Biochemist: The target is acid beta-fructofuranosidase from Mirini.

Target sequence: MRLFIVTTGWLLLLQKGEGSTMGPWKGLLNKVTTCSDENQDLPPPLLLKVEKNGKFGRTVTKGSFDSLVLGISNEAEIIVRVHEFKNGRWDLVGTRNMGGTCNTLHAFIPEMWRLLVDHTTAETYTEGGATCVKPASKGEMTVPFDLPPITVDSVPSFIYGIYKIELVLLHPNQTLYGCSAFYADVVAKQTAG

Starting minibinder: MEELLKKLSSTEAAQVAFYVFMEAIDEEYVKVFGAEAGEKRPKMPIKKEFSEKVQELKDYVRQ

Backbone model:
């Protein structure tokens, strides 16, 4: 087998792999809405309208916040449901009960959580270093504000695509009582916009 | 890494990446709140058919 044939074949494979399906990534939030399907009637703790402009290419221009019956607290658990948009439909990627809501937001998206809280009039409290929100705290968010790209340092690579992330709130009595759907693009970290 | 993911359907690849993502989140939670707090969290079962691929991806990412 001659080296030139192998080399040529390898170069063609590299060209086909140029559109890598995963790698270093960032998340660009496009909107936050009510949830879909079986969870569509659950009240959303967060709603955001986002425009594709501003410092990071994403600006919140309208939003509302409602901490609901249990607040944003560790008394309630948070369930994540992730879908990817493929072939004209939302395909379920995974579902997980993350545990206490406040701790989860603090550990997973601390900068985004702080940013969101800072643009509300929500009544907050601290538990173990995490910022939590008291029950029945609601209002319109202070707008406009820029949304930085979402990153998670402990996860350096992910599958690029269009994602819907539903955050579902679970009462200690095992009933669902809130849901917000986050729509985000996961793109290469070095993508200009 | 890309060679491993090319052997999966695109849907399966996203599911494997989700499990790896969630395990990294579990580790971060323990760093922030300690092992006792981490033990109290709901466990995430991984489908048996994915467990080897999840471990392979974790090992690759941690090199």

Structural biologist: All the structures and binding outcomes we discuss are computed predictions, not measurements.

Biochemist: I need a binder at least as good as the starting one. Does replacing its Phe21 with Trp and Arg41 with Leu clear that bar?

Structural biologist: No, it is predicted to fall short. Trp21 keeps the target's Phe108, Val155 and Phe158 but loses Trp25 and Val152, while Leu41 gives up a hydrogen bond to the backbone of target Met98. Either replacement could be responsible.

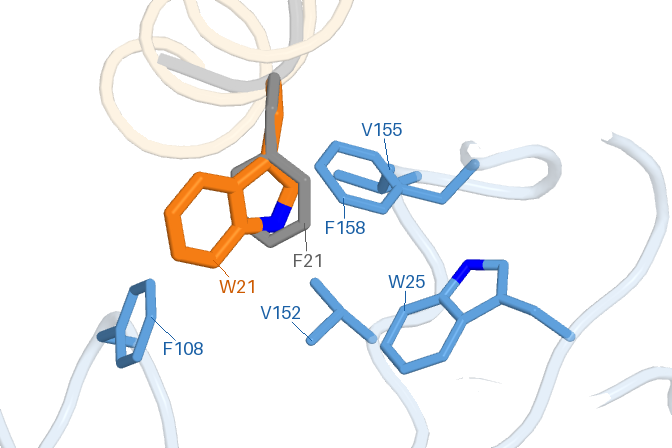
Phe21 to Trp, with the old side chain gray, the new one orange, and target Trp25, Phe108, Val152, Val155 and Phe158 blue. These views use one predicted model apiece and draw its polar contacts as dashes; the description keeps to bonds found in a majority of the models.

Biochemist: Explain what Leu5 to Lys with Met44 to Leu does to binding.

Structural biologist: The pair enhances predicted binding, and both replacements carry forward. Lys5 loses leucine's contact with target Met22, while Leu44, in a loop, rests against target Arg96 as methionine did. Contacts also disappear at binder Met1, Ser10 and Val61, so the interface offers no clear explanation for the gain.

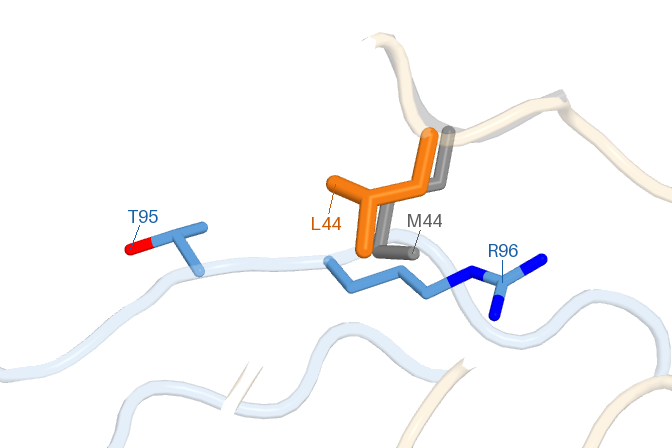
Met44 to Leu beside target Thr95 and Arg96.

Biochemist: Is Met1 to Phe harmful or helpful?

Structural biologist: Harmful, the prediction suggests. Met1 has no stable partner, whereas the new ring lies against target Met22 and Ile159, and binder Phe21 picks up target Trp25. These added hydrophobic contacts do not explain the decline.

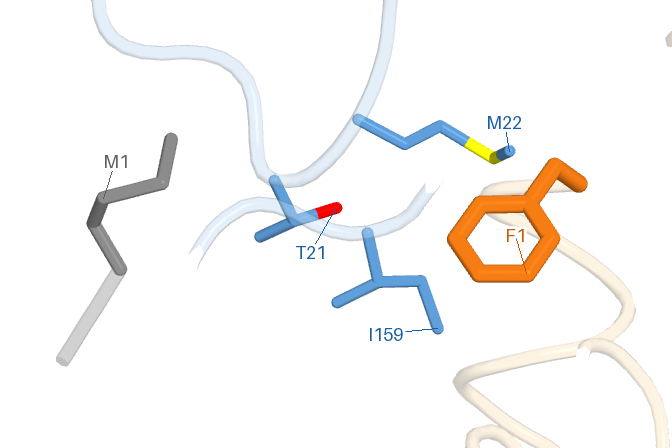
Met1 to Phe near target Thr21, Met22 and Ile159, with the old binder overlaid on the new pose.

Biochemist: Does Phe21 to Ile with Arg41 to Trp give better affinity than the best design so far?

Structural biologist: No, far poorer predicted affinity, and the binder cannot be placed reliably. Beforehand, Phe21 meets target Val155 and Phe158, and Arg41 bonds to the target's Met98 backbone. Losing the flat ring, the hydrogen bond or both may account for it.

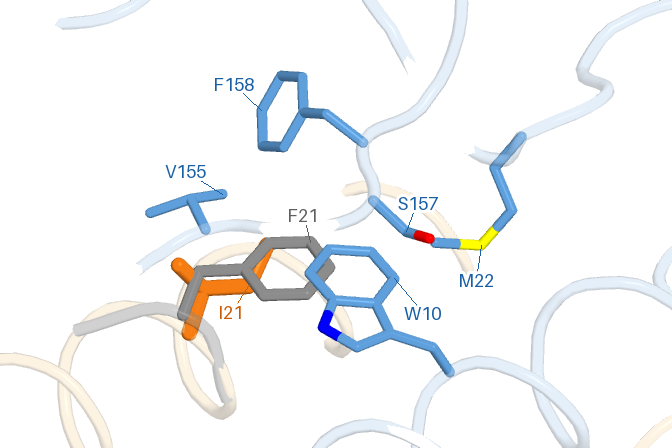
Phe21 to Ile with target Trp10, Met22, Val155, Ser157 and Phe158.

Biochemist: Is a design with Phe18 to Leu and Asp26 to Glu at least as good as the best so far?

Structural biologist: No, it is predicted to fall far short, with no dependable binding arrangement. Phe18 normally covers Val82, Val93, Gly94 and Thr95 on the target's strands, and Asp26 forms a salt bridge with target Arg96. Leucine offers less surface and glutamate extends the charge farther out, so either might spoil the fit.

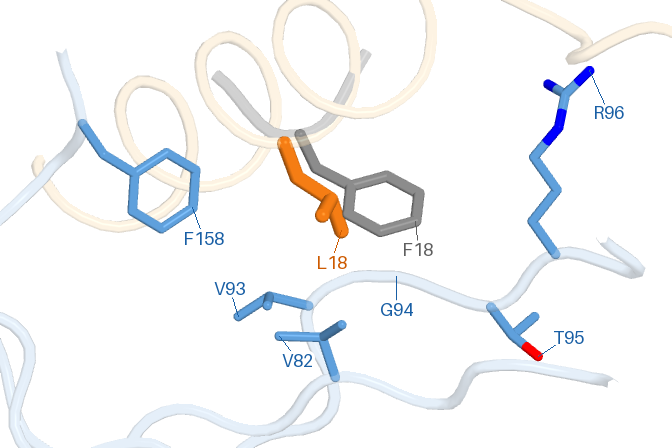
Phe18 to Leu with target Val82, Val93, Gly94 and Thr95.

Biochemist: What does Leu44 to Gln do to binding?

Structural biologist: It impairs modelled binding. Gln44 stays against target Arg96 and adds a hydrogen bond to the target's Thr95 backbone, while binder Phe18 and Tyr60 also gain contacts. Perhaps the new bond does not repay the cost of taking an amide out of water.

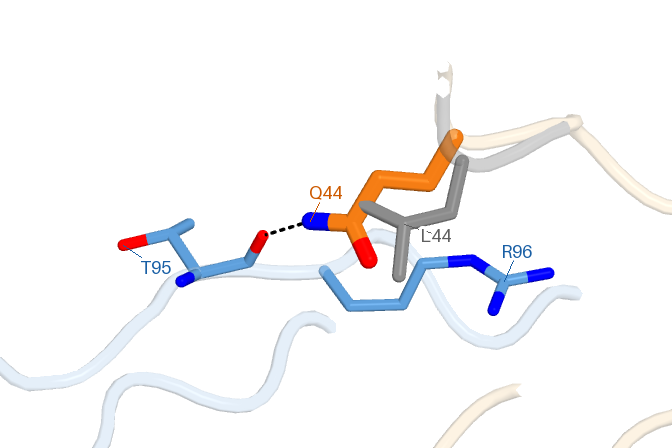
Leu44 to Gln beside target Thr95 and Arg96.

Biochemist: Does Phe18 to Ala help or harm?

Structural biologist: It does great harm, according to the prediction. Of the target patch under the ring, alanine reaches only Val93. Binder Met22 gains target Gly94 and Thr95 but lets go of Met98. As this replacement comes alone, it suggests that a large side chain covering these strands is important.

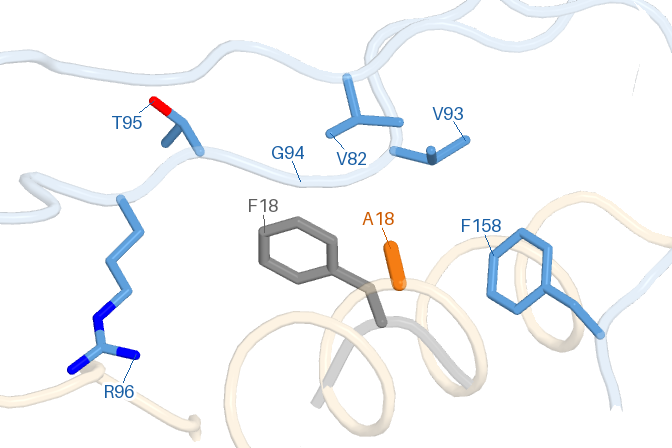
Phe18 to Ala with target Val82, Val93, Gly94 and Thr95.

Biochemist: Does Phe33 to Gln improve on the affinity of the best design so far?

Structural biologist: No, expected affinity is much poorer. Phe33 lies against Asn103 and His106 on a target helix, and with glutamine the binder's position becomes uncertain. A flexible amide probably cannot supply the broad face of a ring, even beside these polar residues.

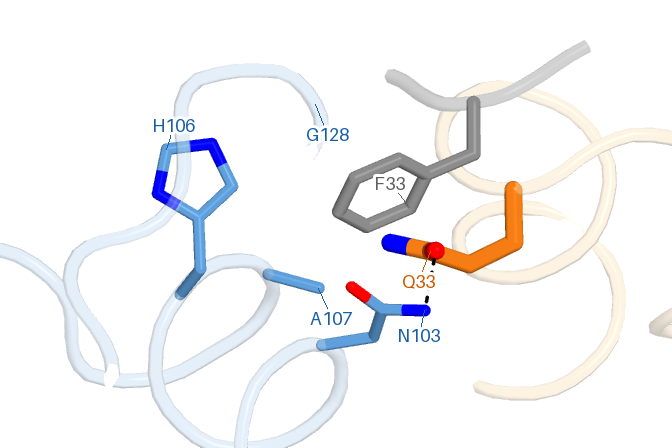
Phe33 to Gln with target Asn103, His106, Ala107 and Gly128.

Biochemist: Does Leu4 to Phe with Arg41 to Leu at least match the best design so far?

Structural biologist: No, it falls far below it in the prediction. Leu4 grazes target Leu13, whereas Phe4 finds no lasting partner. Leu41 removes a positive charge near target Arg96 but also the bond to the target's Met98 backbone. That bond may outweigh the repulsion, though Phe4 could share the blame.

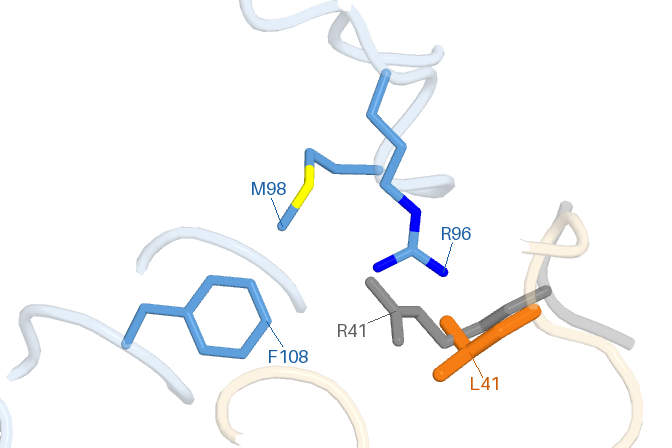
Arg41 to Leu near target Arg96, Met98 and Phe108.

Biochemist: Explain how Tyr29 to His with Leu44 to Gly affects binding.

Structural biologist: It severely impairs predicted binding, leaving no trustworthy placement. Tyr29 hydrogen-bonds to target Asn103 and leans on Phe108, which the shorter histidine may struggle to do. Glycine removes the side chain resting on target Arg96 and may loosen the loop. Their effects cannot be separated here.

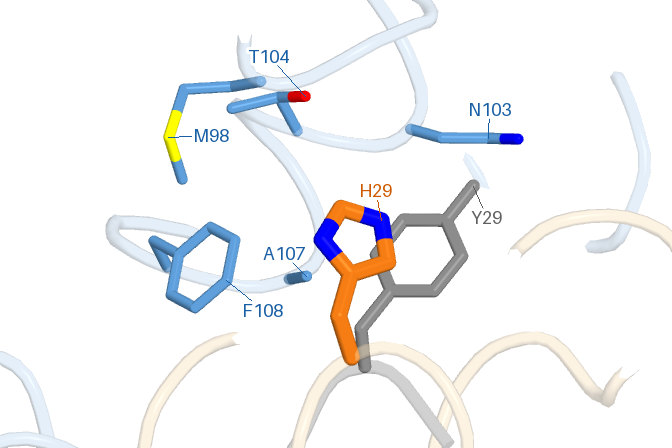
Tyr29 to His with target Met98, Asn103, Ala107 and Phe108.

Biochemist: Is Lys5 to Ala harmful or helpful?

Structural biologist: Apparently harmful, as modelled. Neither residue makes a persistent contact with the target, so the contacts leave this result unexplained.

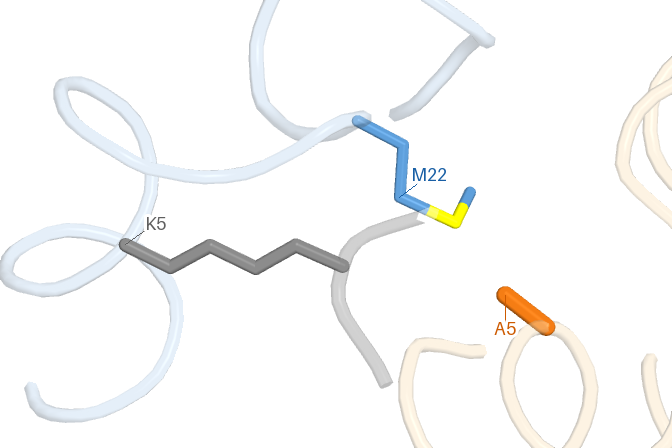
Lys5 to Ala with target Met22, the old binder overlaid on the new pose.

Biochemist: Do Ala13 to Ile and Ala24 to Val give better affinity than the best design so far?

Structural biologist: No, poorer computed affinity. Position 13 still only brushes target Ile159. Val24 presses against Ser154 and Val155 in a target loop that alanine just skims, and the binder shifts. Extra bulk may be displacing it, though both new residues are also beta-branched and less suited to a helix.

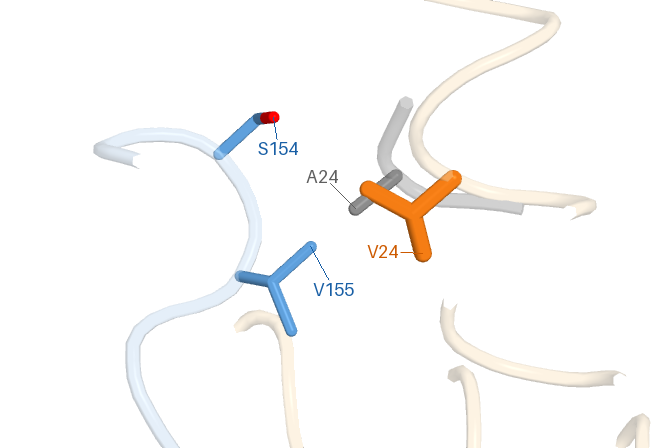
Ala24 to Val beside target Ser154 and Val155.

Biochemist: With the best design so far as the bar, does Phe18 to Glu with Phe21 to Ile clear it?

Structural biologist: No, it is predicted to miss by a wide margin, and no reliable complex emerges. The rings facing target Val82 and Val93 at one spot and Val155 and Phe158 at the other are both gone. Putting a charge against the first hydrophobic patch probably adds to the cost.

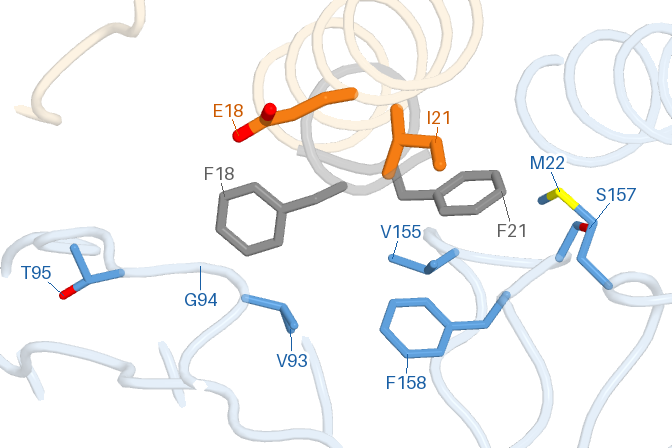
Phe18 to Glu and Phe21 to Ile with target Val93, Gly94, Thr95, Val155 and Phe158.

Biochemist: What happens to binding with the binder replacements Met22 to Gln and Arg41 to Pro?

Structural biologist: Predicted binding is greatly impaired, and where the binder sits is unclear. Its Met22 ordinarily lies along target Arg96 and Met98, where a polar amide may fit less well. Proline cannot donate arginine's hydrogen bond and may also reshape the loop.

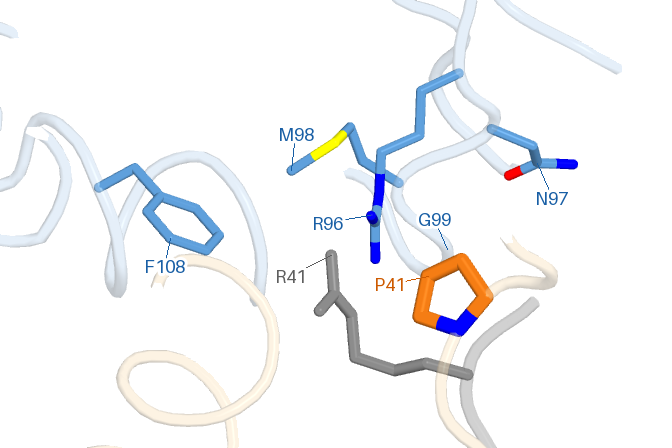
Arg41 to Pro with target Arg96, Asn97, Met98, Gly99 and Phe108.

Biochemist: Are Thr11 to Leu and Ile25 to Leu harmful or helpful together?

Structural biologist: Helpful, by the prediction, and both carry forward. Binder Leu11 still touches target Asp91 but loses threonine's hydrogen bond, and Leu25 keeps target Phe108 while losing Met98. Elsewhere, binder Ser10, Phe21 and Val32 gain contacts with target Lys86, Trp25 and Ala107, respectively. Leucine favors helices more than either old residue, which may help this one settle, but neither replacement can be credited alone.

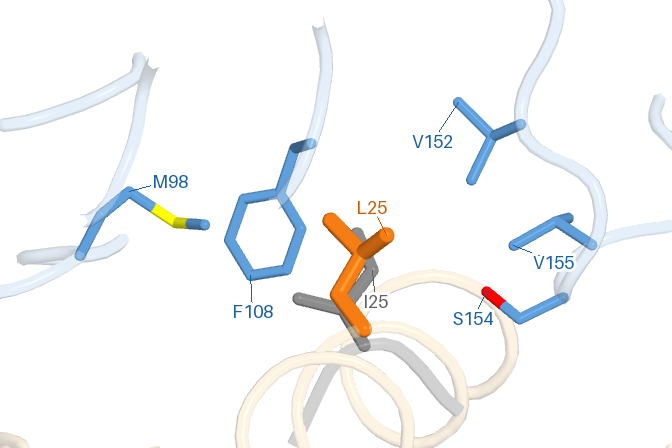
Ile25 to Leu among target Met98, Phe108, Val152, Ser154 and Val155.

Biochemist: Does Asp26 to Asn with Phe33 to Lys give better affinity than that design?

Structural biologist: No, far poorer expected affinity, without a credible bound position. Neutral asparagine cannot keep the salt bridge to target Arg96, and lysine puts a charged chain in place of the ring against target Asn103 and His106. Both plausibly hurt.

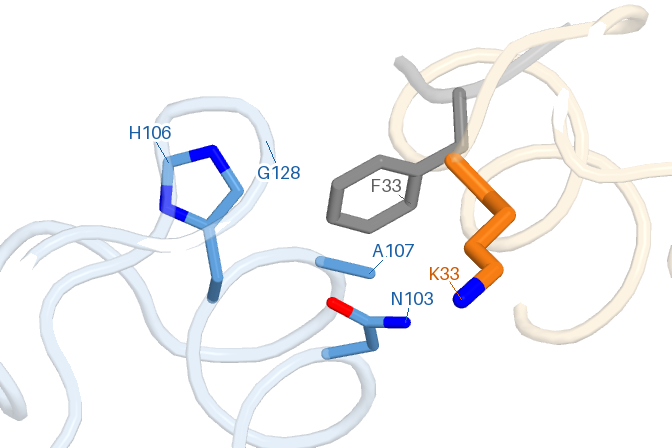
Phe33 to Lys with target Asn103, His106, Ala107 and Gly128.

Biochemist: Does a binder with Leu11 to Asn and Gln15 to Ile measure up to the best design so far?

Structural biologist: Yes, it roughly matches it in the prediction, though neither replacement is kept. Asn11 only skims target Asp91, which leucine rests against, and Ile15 meets target Val93 as glutamine does. Binder Phe21 gains target Val152, while binder Tyr60 loses target Gln15. These positions may be tolerant, or the changes may cancel.

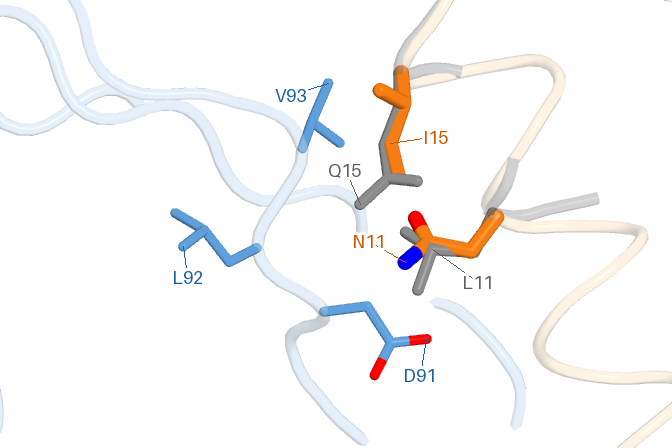
Leu11 to Asn and Gln15 to Ile beside target Asp91, Leu92 and Val93.

Biochemist: Explain what Ala24 to Gly does to binding.

Structural biologist: It enhances predicted binding and is kept. Like alanine, glycine only brushes target Ser154 and Val155. However, binder Leu25 and Glu28 now reach target Val152, and Glu28 hydrogen-bonds to the target's Ser154 backbone. Removing the methyl group may let the helix approach this loop, outweighing glycine's usual cost to helix stability.

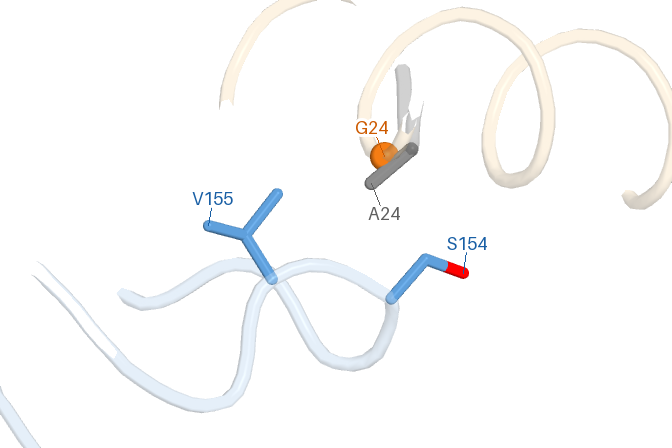
Ala24 to Gly beside target Ser154 and Val155.

Biochemist: Which design is best overall?

Structural biologist: The one combining Leu5 to Lys, Thr11 to Leu, Ala24 to Gly, Ile25 to Leu and Met44 to Leu. It is predicted to bind far better than the start, with a confidently modelled interface.

Its sequence is: MEELKKKLSSLEAAQVAFYVFMEGLDEEYVKVFGAEAGEKRPKLPIKKEFSEKVQELKDYVRQ

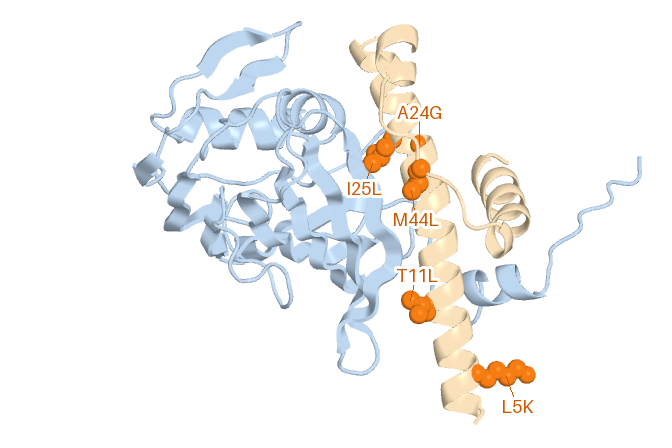
The final complex, with the target pale blue, the binder pale orange and side chains that differ from the start as orange spheres.

Biochemist: What does this target want from a binder?

Structural biologist: The predictions favor a helix bearing aromatic rings: Phe18 over the target's strands at Val82 and Val93, Phe21 against its Trp25, Val155 and Phe158, and Phe33 beside its Asn103 and His106. Single replacements support Phe18 and Phe33, while the case for Phe21 rests on paired ones.

Paired replacements also suggest keeping binder Met22 and the negative Asp26 against target Arg96, Tyr29 bonded to target Asn103, and Arg41 bonded to the target's Met98 backbone. Glycine is favored at binder position 24, facing the target's Ser154 loop. Leucine fares better than glutamine at 44, and lysine better than alanine at 5. The leucines at 11 and 25 help as a pair, though 11 and 15 appear more forgiving.

The predictions argue against shrinking the aromatic anchors or making them polar, and probably against adding bulk at 24. They also warn against chasing extra contacts, since Phe1 and Gln44 each add some yet weaken predicted binding.